Engineer: The target is a ribosomal-protein-alanine N-acetyltransferase from an Acidiferrobacteraceae bacterium. The site spans a helix, several strands and nearby loops, and the binder is a nanobody, numbered sequentially along its chain.

Target sequence: MNDQYDLEITRPMAYSDIPQVVEIEQQVTFHPWTQNAFSESIKAGDKCWVIEYDNQVVAYLVQSIYTEESHILNLAVKSTRQGQGLGRGLVKKACADARKGGVMKILLEVCPNNLIARQLYESEGFLVFGRRNSYYRSGGRAEDALVMERVLEPASVMTQ

Starting nanobody: QVQLQESGGGLVQPGGSLRLSCAASGFTIWRHSMGWFRQAPGKEREFVAASIRAGAYANYADSVKGRFTISTDNAKNTVYLQMNSLNSGDTAVYYCAAGKYPTLYNYEVEDYAYWGQGTQVTVSS

The two are predicted to dock like this:
């Protein structure tokens, strides 16, 4: 337990992280992002985070922040590190970053059958906002998506 | 200012192919959902195709699946619509559109904040 705290670091994603990120993405995601997609997100100024353990990437998140809302575009945890609170930590970071950006809500899409991710988002204050039939249509396959939303409290409310 | 300029429309024979282009300025297409709509005479503007989640996914209207392909070139800040196996039902003005966000809640006209002027596609023998 104490050894994990000493070796675990949450930090901005660097371009040099992308090969490890893509390896995880290909293993844990049905529709994996390409290396170019992660590179373009960093270049575009998206909030891109990794969790590093023992000098290896074990989790990551990509969020785009806009004037009125933000979107979590990608969240993944290496299969051997799932169930250890890493995804929750990244979601909390994303919500904090969105709040600092002054937005009032944060959105994401998730497969309805991904009960673990849905439970994580629900525990972090996300609620189902809608459902899209056949939303993911890549590689000739179609899957539904749930749209989930969290309404954020303004930063000034937090100082009370 | 945000602008979208379509090109590549024209007259084509049934069964033919055409590639539409949409050059974007004033924003980076990577951060936006990009889409194509079309409007035939006397009809409502209808969804054709969308590129969402930074190009990770594409969605198509049932009437064009397997025949049309949306794609992007981020370096040129340009979106394309490759249209194959065209038929008379594809005759319309085609519009490029951009949402405010990288994803969409619906594939409706109301989800898109920015629109091009349109380019005419005519399929006739």
């Amino acid at each position: 337990m104490n050894d994990q705290y000493d070796l675990e670091i949450t930090r901005p994603m660097a371009y040099s992280d992308i090969p490890q990120v893509v390896e995880i993405e290909q293993q844990v995601t049905f529709h994996p992002w390409t290396q170019n997609a992660f590179s373009e997100s960093i270049k575009a100024g998206d909030k891109c985070w990794v969790i590093e353990y023992d000098n290896q990437v074990v989790a990551y998140l990509v969020q785009s922040i806009y004037t009125e809302e933000s979107h979590i575009l990608n969240l993944a945890v290496k299969s051997t590190r799932q169930g250890q609170g890493l995804g929750r930590g990244l979601v909390k970071k994303a919500c904090a970053d969105a709040r600092k950006g002054g937005v009032m809500k944060i959105l994401l899409e998730v497969c309805p059958n991904n009960l673990i991710a849905r439970q994580l988002y629900e525990s972090e204050g996300f609620l189902v906002f809608g459902r899209r039939n056949s939303y993911y249509r890549s590689g000739g396959r179609a899957e539904d998506a749930l749209v989930m939303e969290r309404v954020l409290e303004p930063a000034s409310v937090m100082t009370q | 200012q945000v602008q979208l300029q379509e090109s590549g429309g024209g007259l084509v024979q049934p069964g033919g192919s055409l590639r539409l282009s949409c050059a974007a300025s004033g924003f980076t297409i990577w951060r936006h959902s990009m889409g194509w709509f079309r409007q035939a005479p006397g009809k409502e503007r209808e969804f054709v195709a969308a590129s969402i989640r930074a190009g990770a996914y594409a969605n198509y209207a049932d009437s064009v699946k397997g025949r049309f392909t949306i794609s992007t070139d981020n370096a040129k800040n340009t979106v394309y619509l490759q249209m194959n196996s065209l038929n008379s039902g594809d005759t319309a003005v085609y519009y490029c559109a951009a949402g405010k966000y990288p994803t969409l809640y619906n594939y409706e006209v109301e989800d898109y904040a920015y629109w091009g002027q349109g380019t005419q596609v005519t399929v006739s023998s």

Analyst: All structures and binding effects here are computed predictions rather than measurements. At the start, the binder's CDR1 meets the helix, CDR2 reaches the loop around target Tyr135, and CDR3 lies across the strands.

Engineer: Say we put P102L into CDR3. Gain, loss, or no real change in predicted binding?

Analyst: A large loss. Binder Pro102 nestles against target Tyr66, His71 and Leu73, whereas the leucine candidate has no reliable pose. Proline's compact ring may both fit this spot and brace the loop.

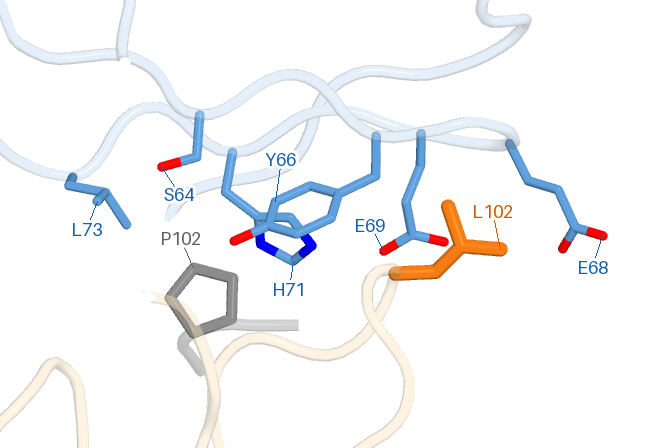
P102L overlaid on the earlier pose near target Tyr66, His71 and Leu73, with the old side chain gray, the new one orange and target residues blue. Only one of the repeated predictions is pictured each time, with dashes for its possible hydrogen bonds; the text goes by what most predictions agree on, which may be fewer bonds.

Engineer: Is the candidate with A58G and T103I predicted to bind more tightly than the working design?

Analyst: No, more weakly. Binder Thr103 hydrogen-bonds to target His71 and Glu109. Isoleucine bonds to His71 through its backbone and adds packing on Leu73 and Leu108, but gives up the Glu109 bond. Binder Gly58 makes no lasting contact, and binder Trp30, Ile52 and Arg53 each lose an interaction. Neither substitution can be blamed alone.

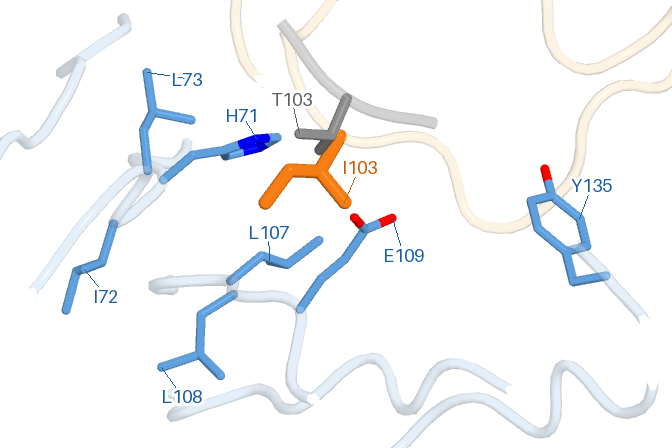
T103I among target His71, Leu73, Leu108 and Glu109.

Engineer: With A58G and P102L, does the binder become less sticky?

Analyst: Yes, far less sticky in the prediction. Binder Ala58 only grazes target Arg137, but replacing Pro102 again removes the ring beside target Tyr66, His71 and Leu73, and no dependable pose emerges. That matches P102L alone.

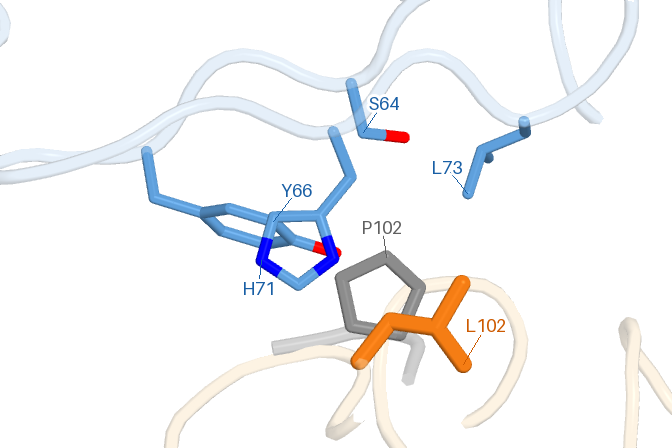
P102L beside target Ser64, Tyr66, His71 and Leu73.

Engineer: Suppose we make A58N by itself. Gain, loss, or no real change?

Analyst: A predicted loss, with an uncertain pose. The alanine's faint contact with target Arg137 does not explain it.

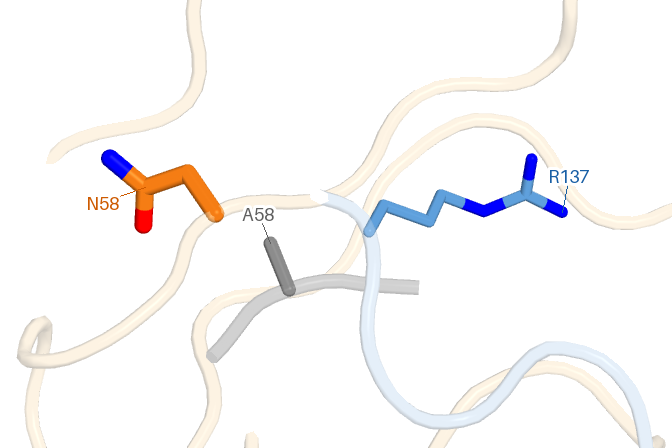
A58N near target Arg137.

Engineer: Do R31L and N59E together give tighter binding?

Analyst: No, predicted binding is far weaker, with no trustworthy pose. Binder Arg31 forms a salt bridge with target Asp46 and a hydrogen bond to the Ile65 backbone, which a leucine side chain cannot supply. Binder Asn59 hydrogen-bonds to target Arg137. Glutamate might seem to suit that arginine, but its own effect is hidden within the pair.

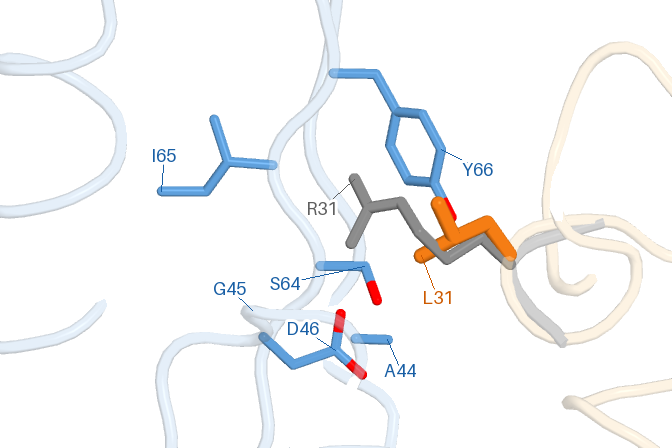
R31L overlaid on the earlier pose near target Asp46, Ile65 and Tyr66.

Engineer: Does A56L make the binder less sticky?

Analyst: No, it is modelled as about equally sticky. The alanine brushes target Trp33, and leucine rests on both Trp33 and Ala37. However, binder Tyr57 leaves target His31 and binder Tyr107 leaves target Tyr135, perhaps cancelling the benefit. The starting nanobody remains the working design.

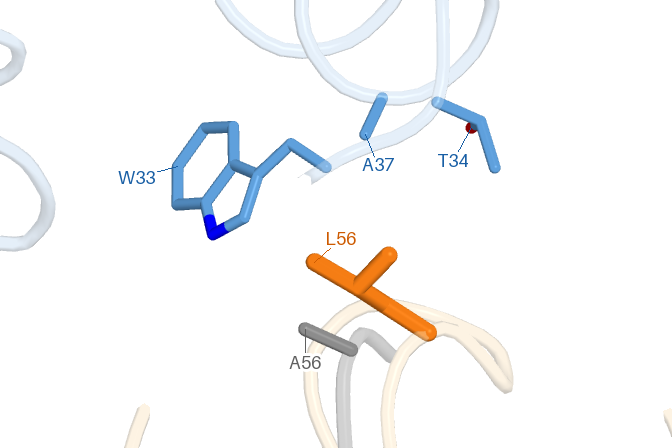
A56L beside target Trp33, Thr34 and Ala37.

Engineer: Say we introduce W30F and G55S. Gain, loss, or neither?

Analyst: A predicted gain, and both enter the working design. Binder Phe30 covers Ala37, Glu40 and Ser41 on the target helix as tryptophan does, though without the hydrogen bond to Ser41, so that bond appears dispensable. Binder position 55 has no stable contact before or after. The credit belongs to the pair.

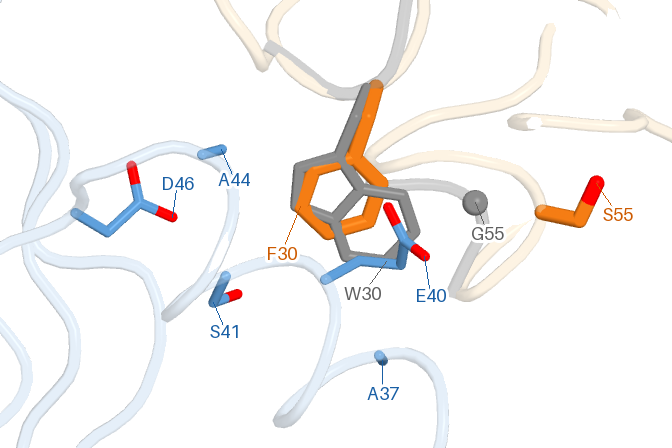
W30F and G55S, with target Ala37, Glu40 and Ser41.

Engineer: Does a candidate with Y57D and Y105S bind more tightly than that?

Analyst: No, computed binding is essentially unchanged, and neither is kept. Binder Tyr57 lies against target His31 and Tyr136, while aspartate only skims His31. At binder position 105, serine trades target Phe129, Gly130 and Val147 for Arg132. The pose shifts and binder Leu104 picks up target Glu109 and Tyr135, which may compensate for the missing rings.

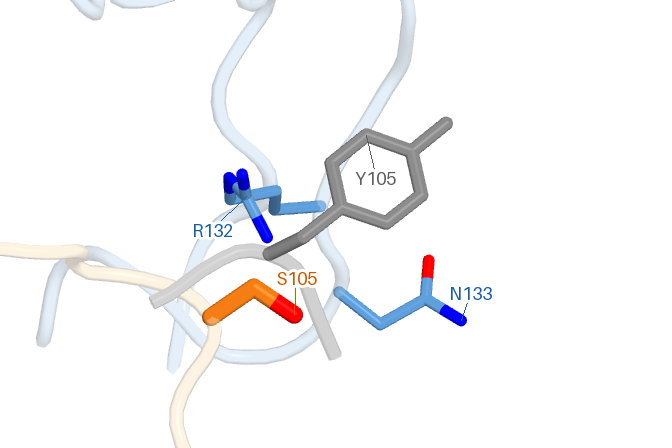
Y105S near target Arg132 and Asn133, with the old binder overlaid on the new pose.

Engineer: With F30L and T103P, is the binder less sticky?

Analyst: Yes, it is predicted to be much less sticky, and it cannot be placed with confidence. Leucine removes the aromatic face from the target helix. Proline removes the hydroxyl near target His71 and Glu109 and constrains the CDR3 backbone. Either or both could be responsible.

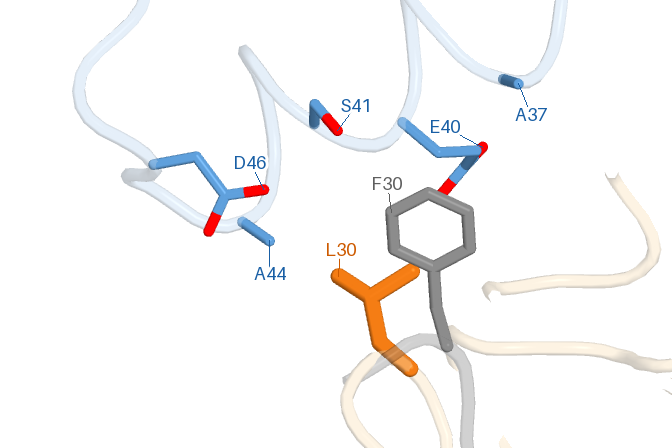
F30L beside target Ala37, Glu40 and Ser41.

Engineer: Take Y105W. Gain, loss, or no real change?

Analyst: A predicted loss. Binder Tyr105 sits on target Phe129, Gly130 and Val147, but tryptophan finds no steady contact. The patch is largely nonpolar, so the larger ring's shape is a likelier problem than its chemistry.

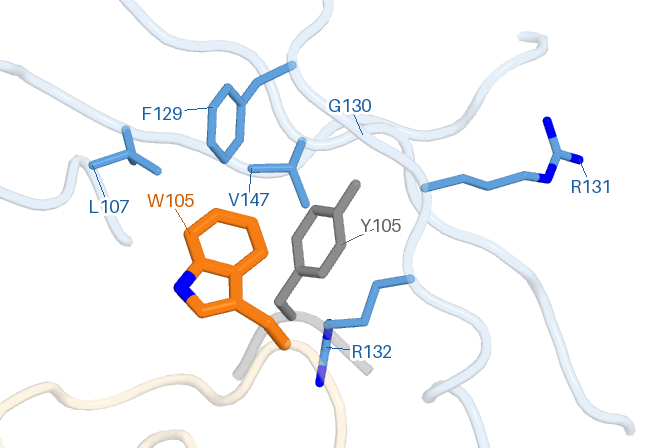
Y105W near target Phe129, Gly130 and Val147.

Engineer: Does the A54G candidate bind more tightly than the working design?

Analyst: Yes, it is predicted to, and it carries forward. Binder Ala54 has no persistent contact, whereas glycine forms a backbone-to-backbone hydrogen bond with target Thr34, plausibly because it lets CDR2 bend closer. The pose shifts too. Binder Leu104 gains a backbone bond to target Glu109, binder Tyr105 moves from target Phe129 to Arg132 and Ser134, and binder Pro102 and Thr103 lose some packing.

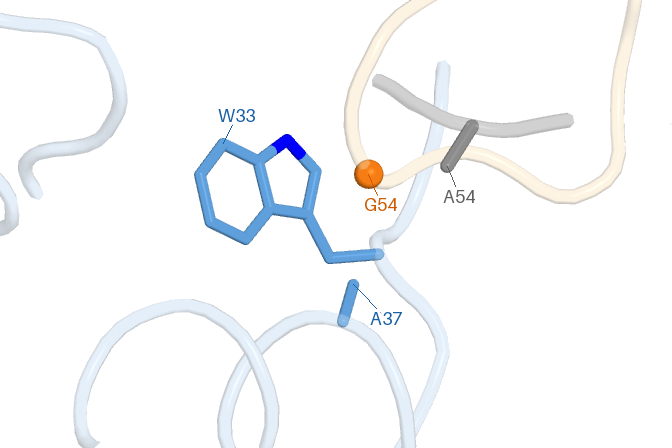
A54G near target Trp33 and Ala37, with the old binder overlaid on the new pose.

Engineer: If A58G and T103I go into this working design, does it become less sticky?

Analyst: No, it is modelled as stickier, and both are kept. Binder Thr103 here hydrogen-bonds to target Glu109 and Arg132. Isoleucine instead makes a backbone bond to target His71 and packs among His71, Leu73, Leu107, Leu108, Glu109 and Val147, a leucine-rich surface suited to a branched hydrocarbon. Binder Gly58 only grazes the target. As the pose shifts, binder Pro102 regains target His71, and the binder's Leu104 backbone switches to target Arg132. The same pair weakens predicted binding in the starting nanobody, so its value evidently depends on the intervening substitutions.

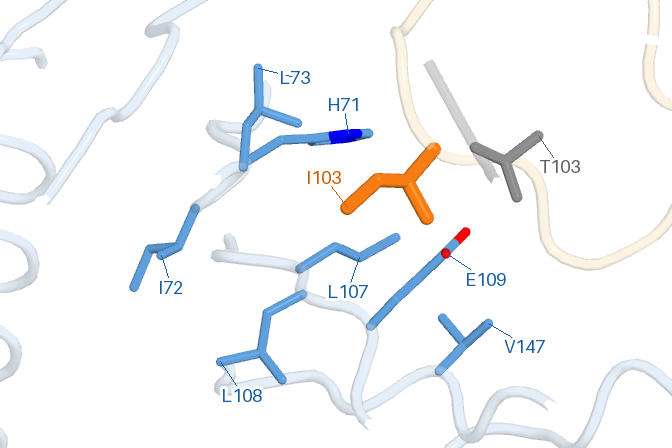
T103I among target His71, Leu73, Leu107, Leu108, Glu109 and Val147.

Engineer: Say we add Y57P and L104S. Gain, loss, or no real change?

Analyst: A large predicted loss. Proline loses the tyrosine's contacts with target His31 and Gly139, and serine loses the leucine's backbone bond to target Arg132. Binder Arg53 and Ile103 also lose backbone bonds, suggesting that both loops are disturbed, though the two effects cannot be separated.

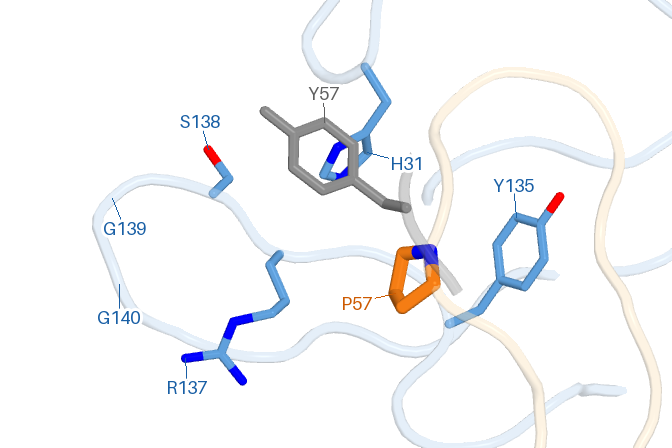
Y57P near target His31, Arg137, Ser138 and Gly139.

Engineer: Does I52T tighten binding?

Analyst: No, predicted binding is about the same, so isoleucine stays. Binder Ile52 scarcely reaches target Arg137, and threonine has no regular partner. Binder Asn59 slips off target Tyr135, apparently at little cost.

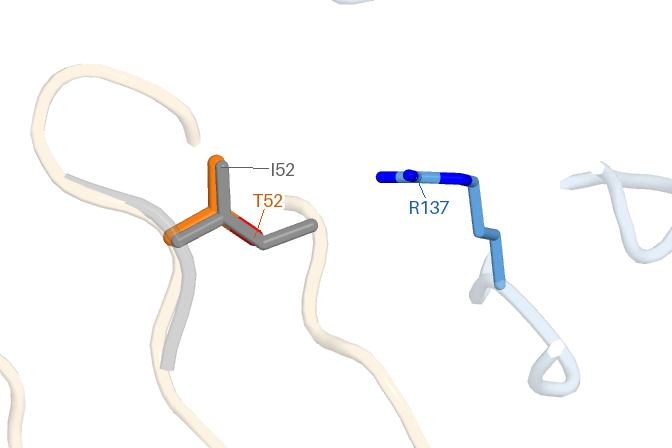
I52T near target Arg137.

Engineer: With F30G and Y107W, does the binder lose stickiness?

Analyst: Yes, a great deal, by prediction. Glycine leaves no side chain to cover target Ala37, Glu40 and Ser41. Tryptophan keeps the tyrosine's contacts with target Arg132 and Tyr135, although binder Phe47 loses its contact with that Tyr135. The bare helix is the likelier cause, but neither substitution is tested alone.

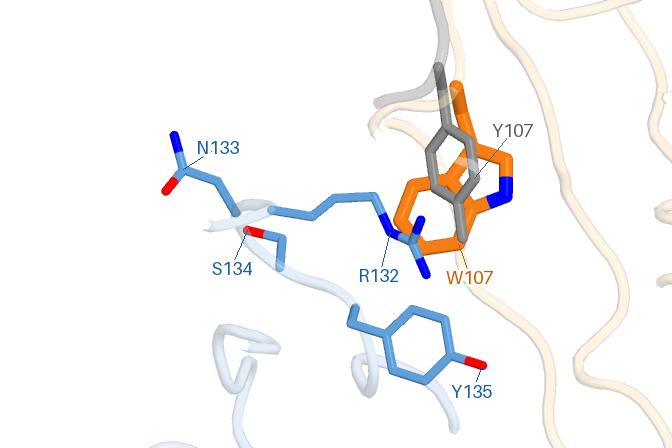
Y107W beside target Arg132 and Tyr135.

Engineer: Suppose we make Y105L. Gain, loss, or no real change?

Analyst: A predicted gain, and it is kept. Binder Tyr105 now rests on target Phe129, while leucine settles against Gly130 and Val147. With tryptophan unfavorable and serine roughly neutral within a pair, both in an earlier working design, a medium-sized nonpolar side chain seems to fit well.

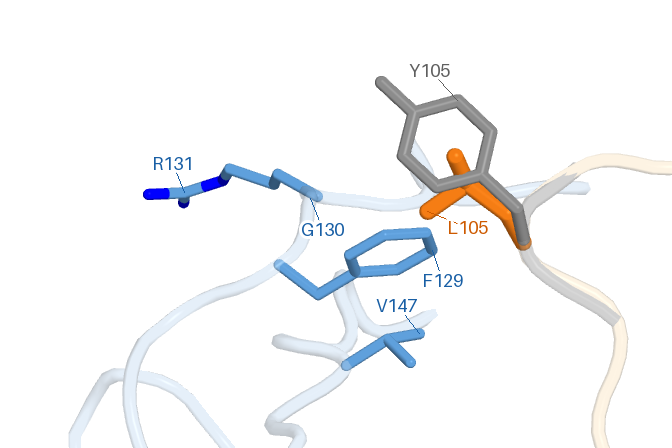
Y105L beside target Phe129, Gly130 and Val147.

Engineer: Which design is best overall?

Analyst: The one carrying W30F, A54G, G55S, A58G, T103I and Y105L. It is predicted to bind far better than the start, with a confidently modelled interface.

Final sequence: QVQLQESGGGLVQPGGSLRLSCAASGFTIFRHSMGWFRQAPGKEREFVAASIRGSAYGNYADSVKGRFTISTDNAKNTVYLQMNSLNSGDTAVYYCAAGKYPILLNYEVEDYAYWGQGTQVTVSS

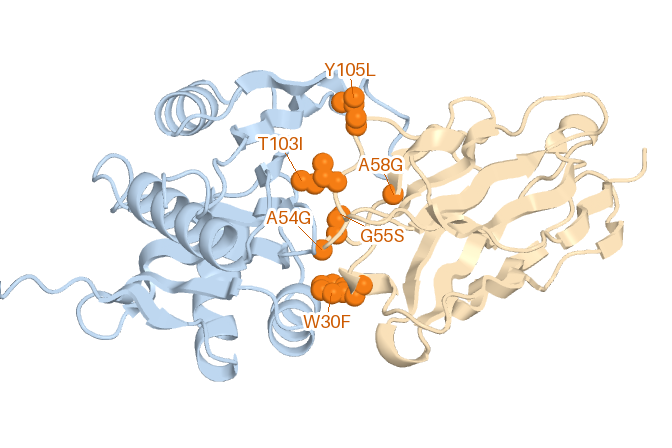
The final complex, with the target pale blue, the binder pale orange and side chains that differ from the start as orange spheres.

Engineer: What does this target want from a binder?

Analyst: In CDR1, the predictions favor an aromatic Phe30 on the target helix and a positive Arg31 opposite target Asp46. In CDR2, they favor a flexible Gly54 whose backbone meets target Thr34. Binder Arg53 also pairs with target Asp46 and hydrogen-bonds to Ser41 and Ser64, though no substitution tests it. Binder Tyr57, Asn59 and Tyr107, helped by framework residues, hold the target loop around Tyr135.

Along the strands, they favor a CDR3 with rigid Pro102, branched nonpolar Ile103 and medium-sized Leu105, secured by backbone bonds to target His71 and Arg132. The support for Ile103 comes only alongside Gly58, after the earlier CDR1 and CDR2 changes.

They argue against leucine at binder position 102, tryptophan at 105 and asparagine at 58. On the evidence of paired substitutions, they also disfavor removing the ring at 30 or the charge at 31, and placing proline at 57 or 103.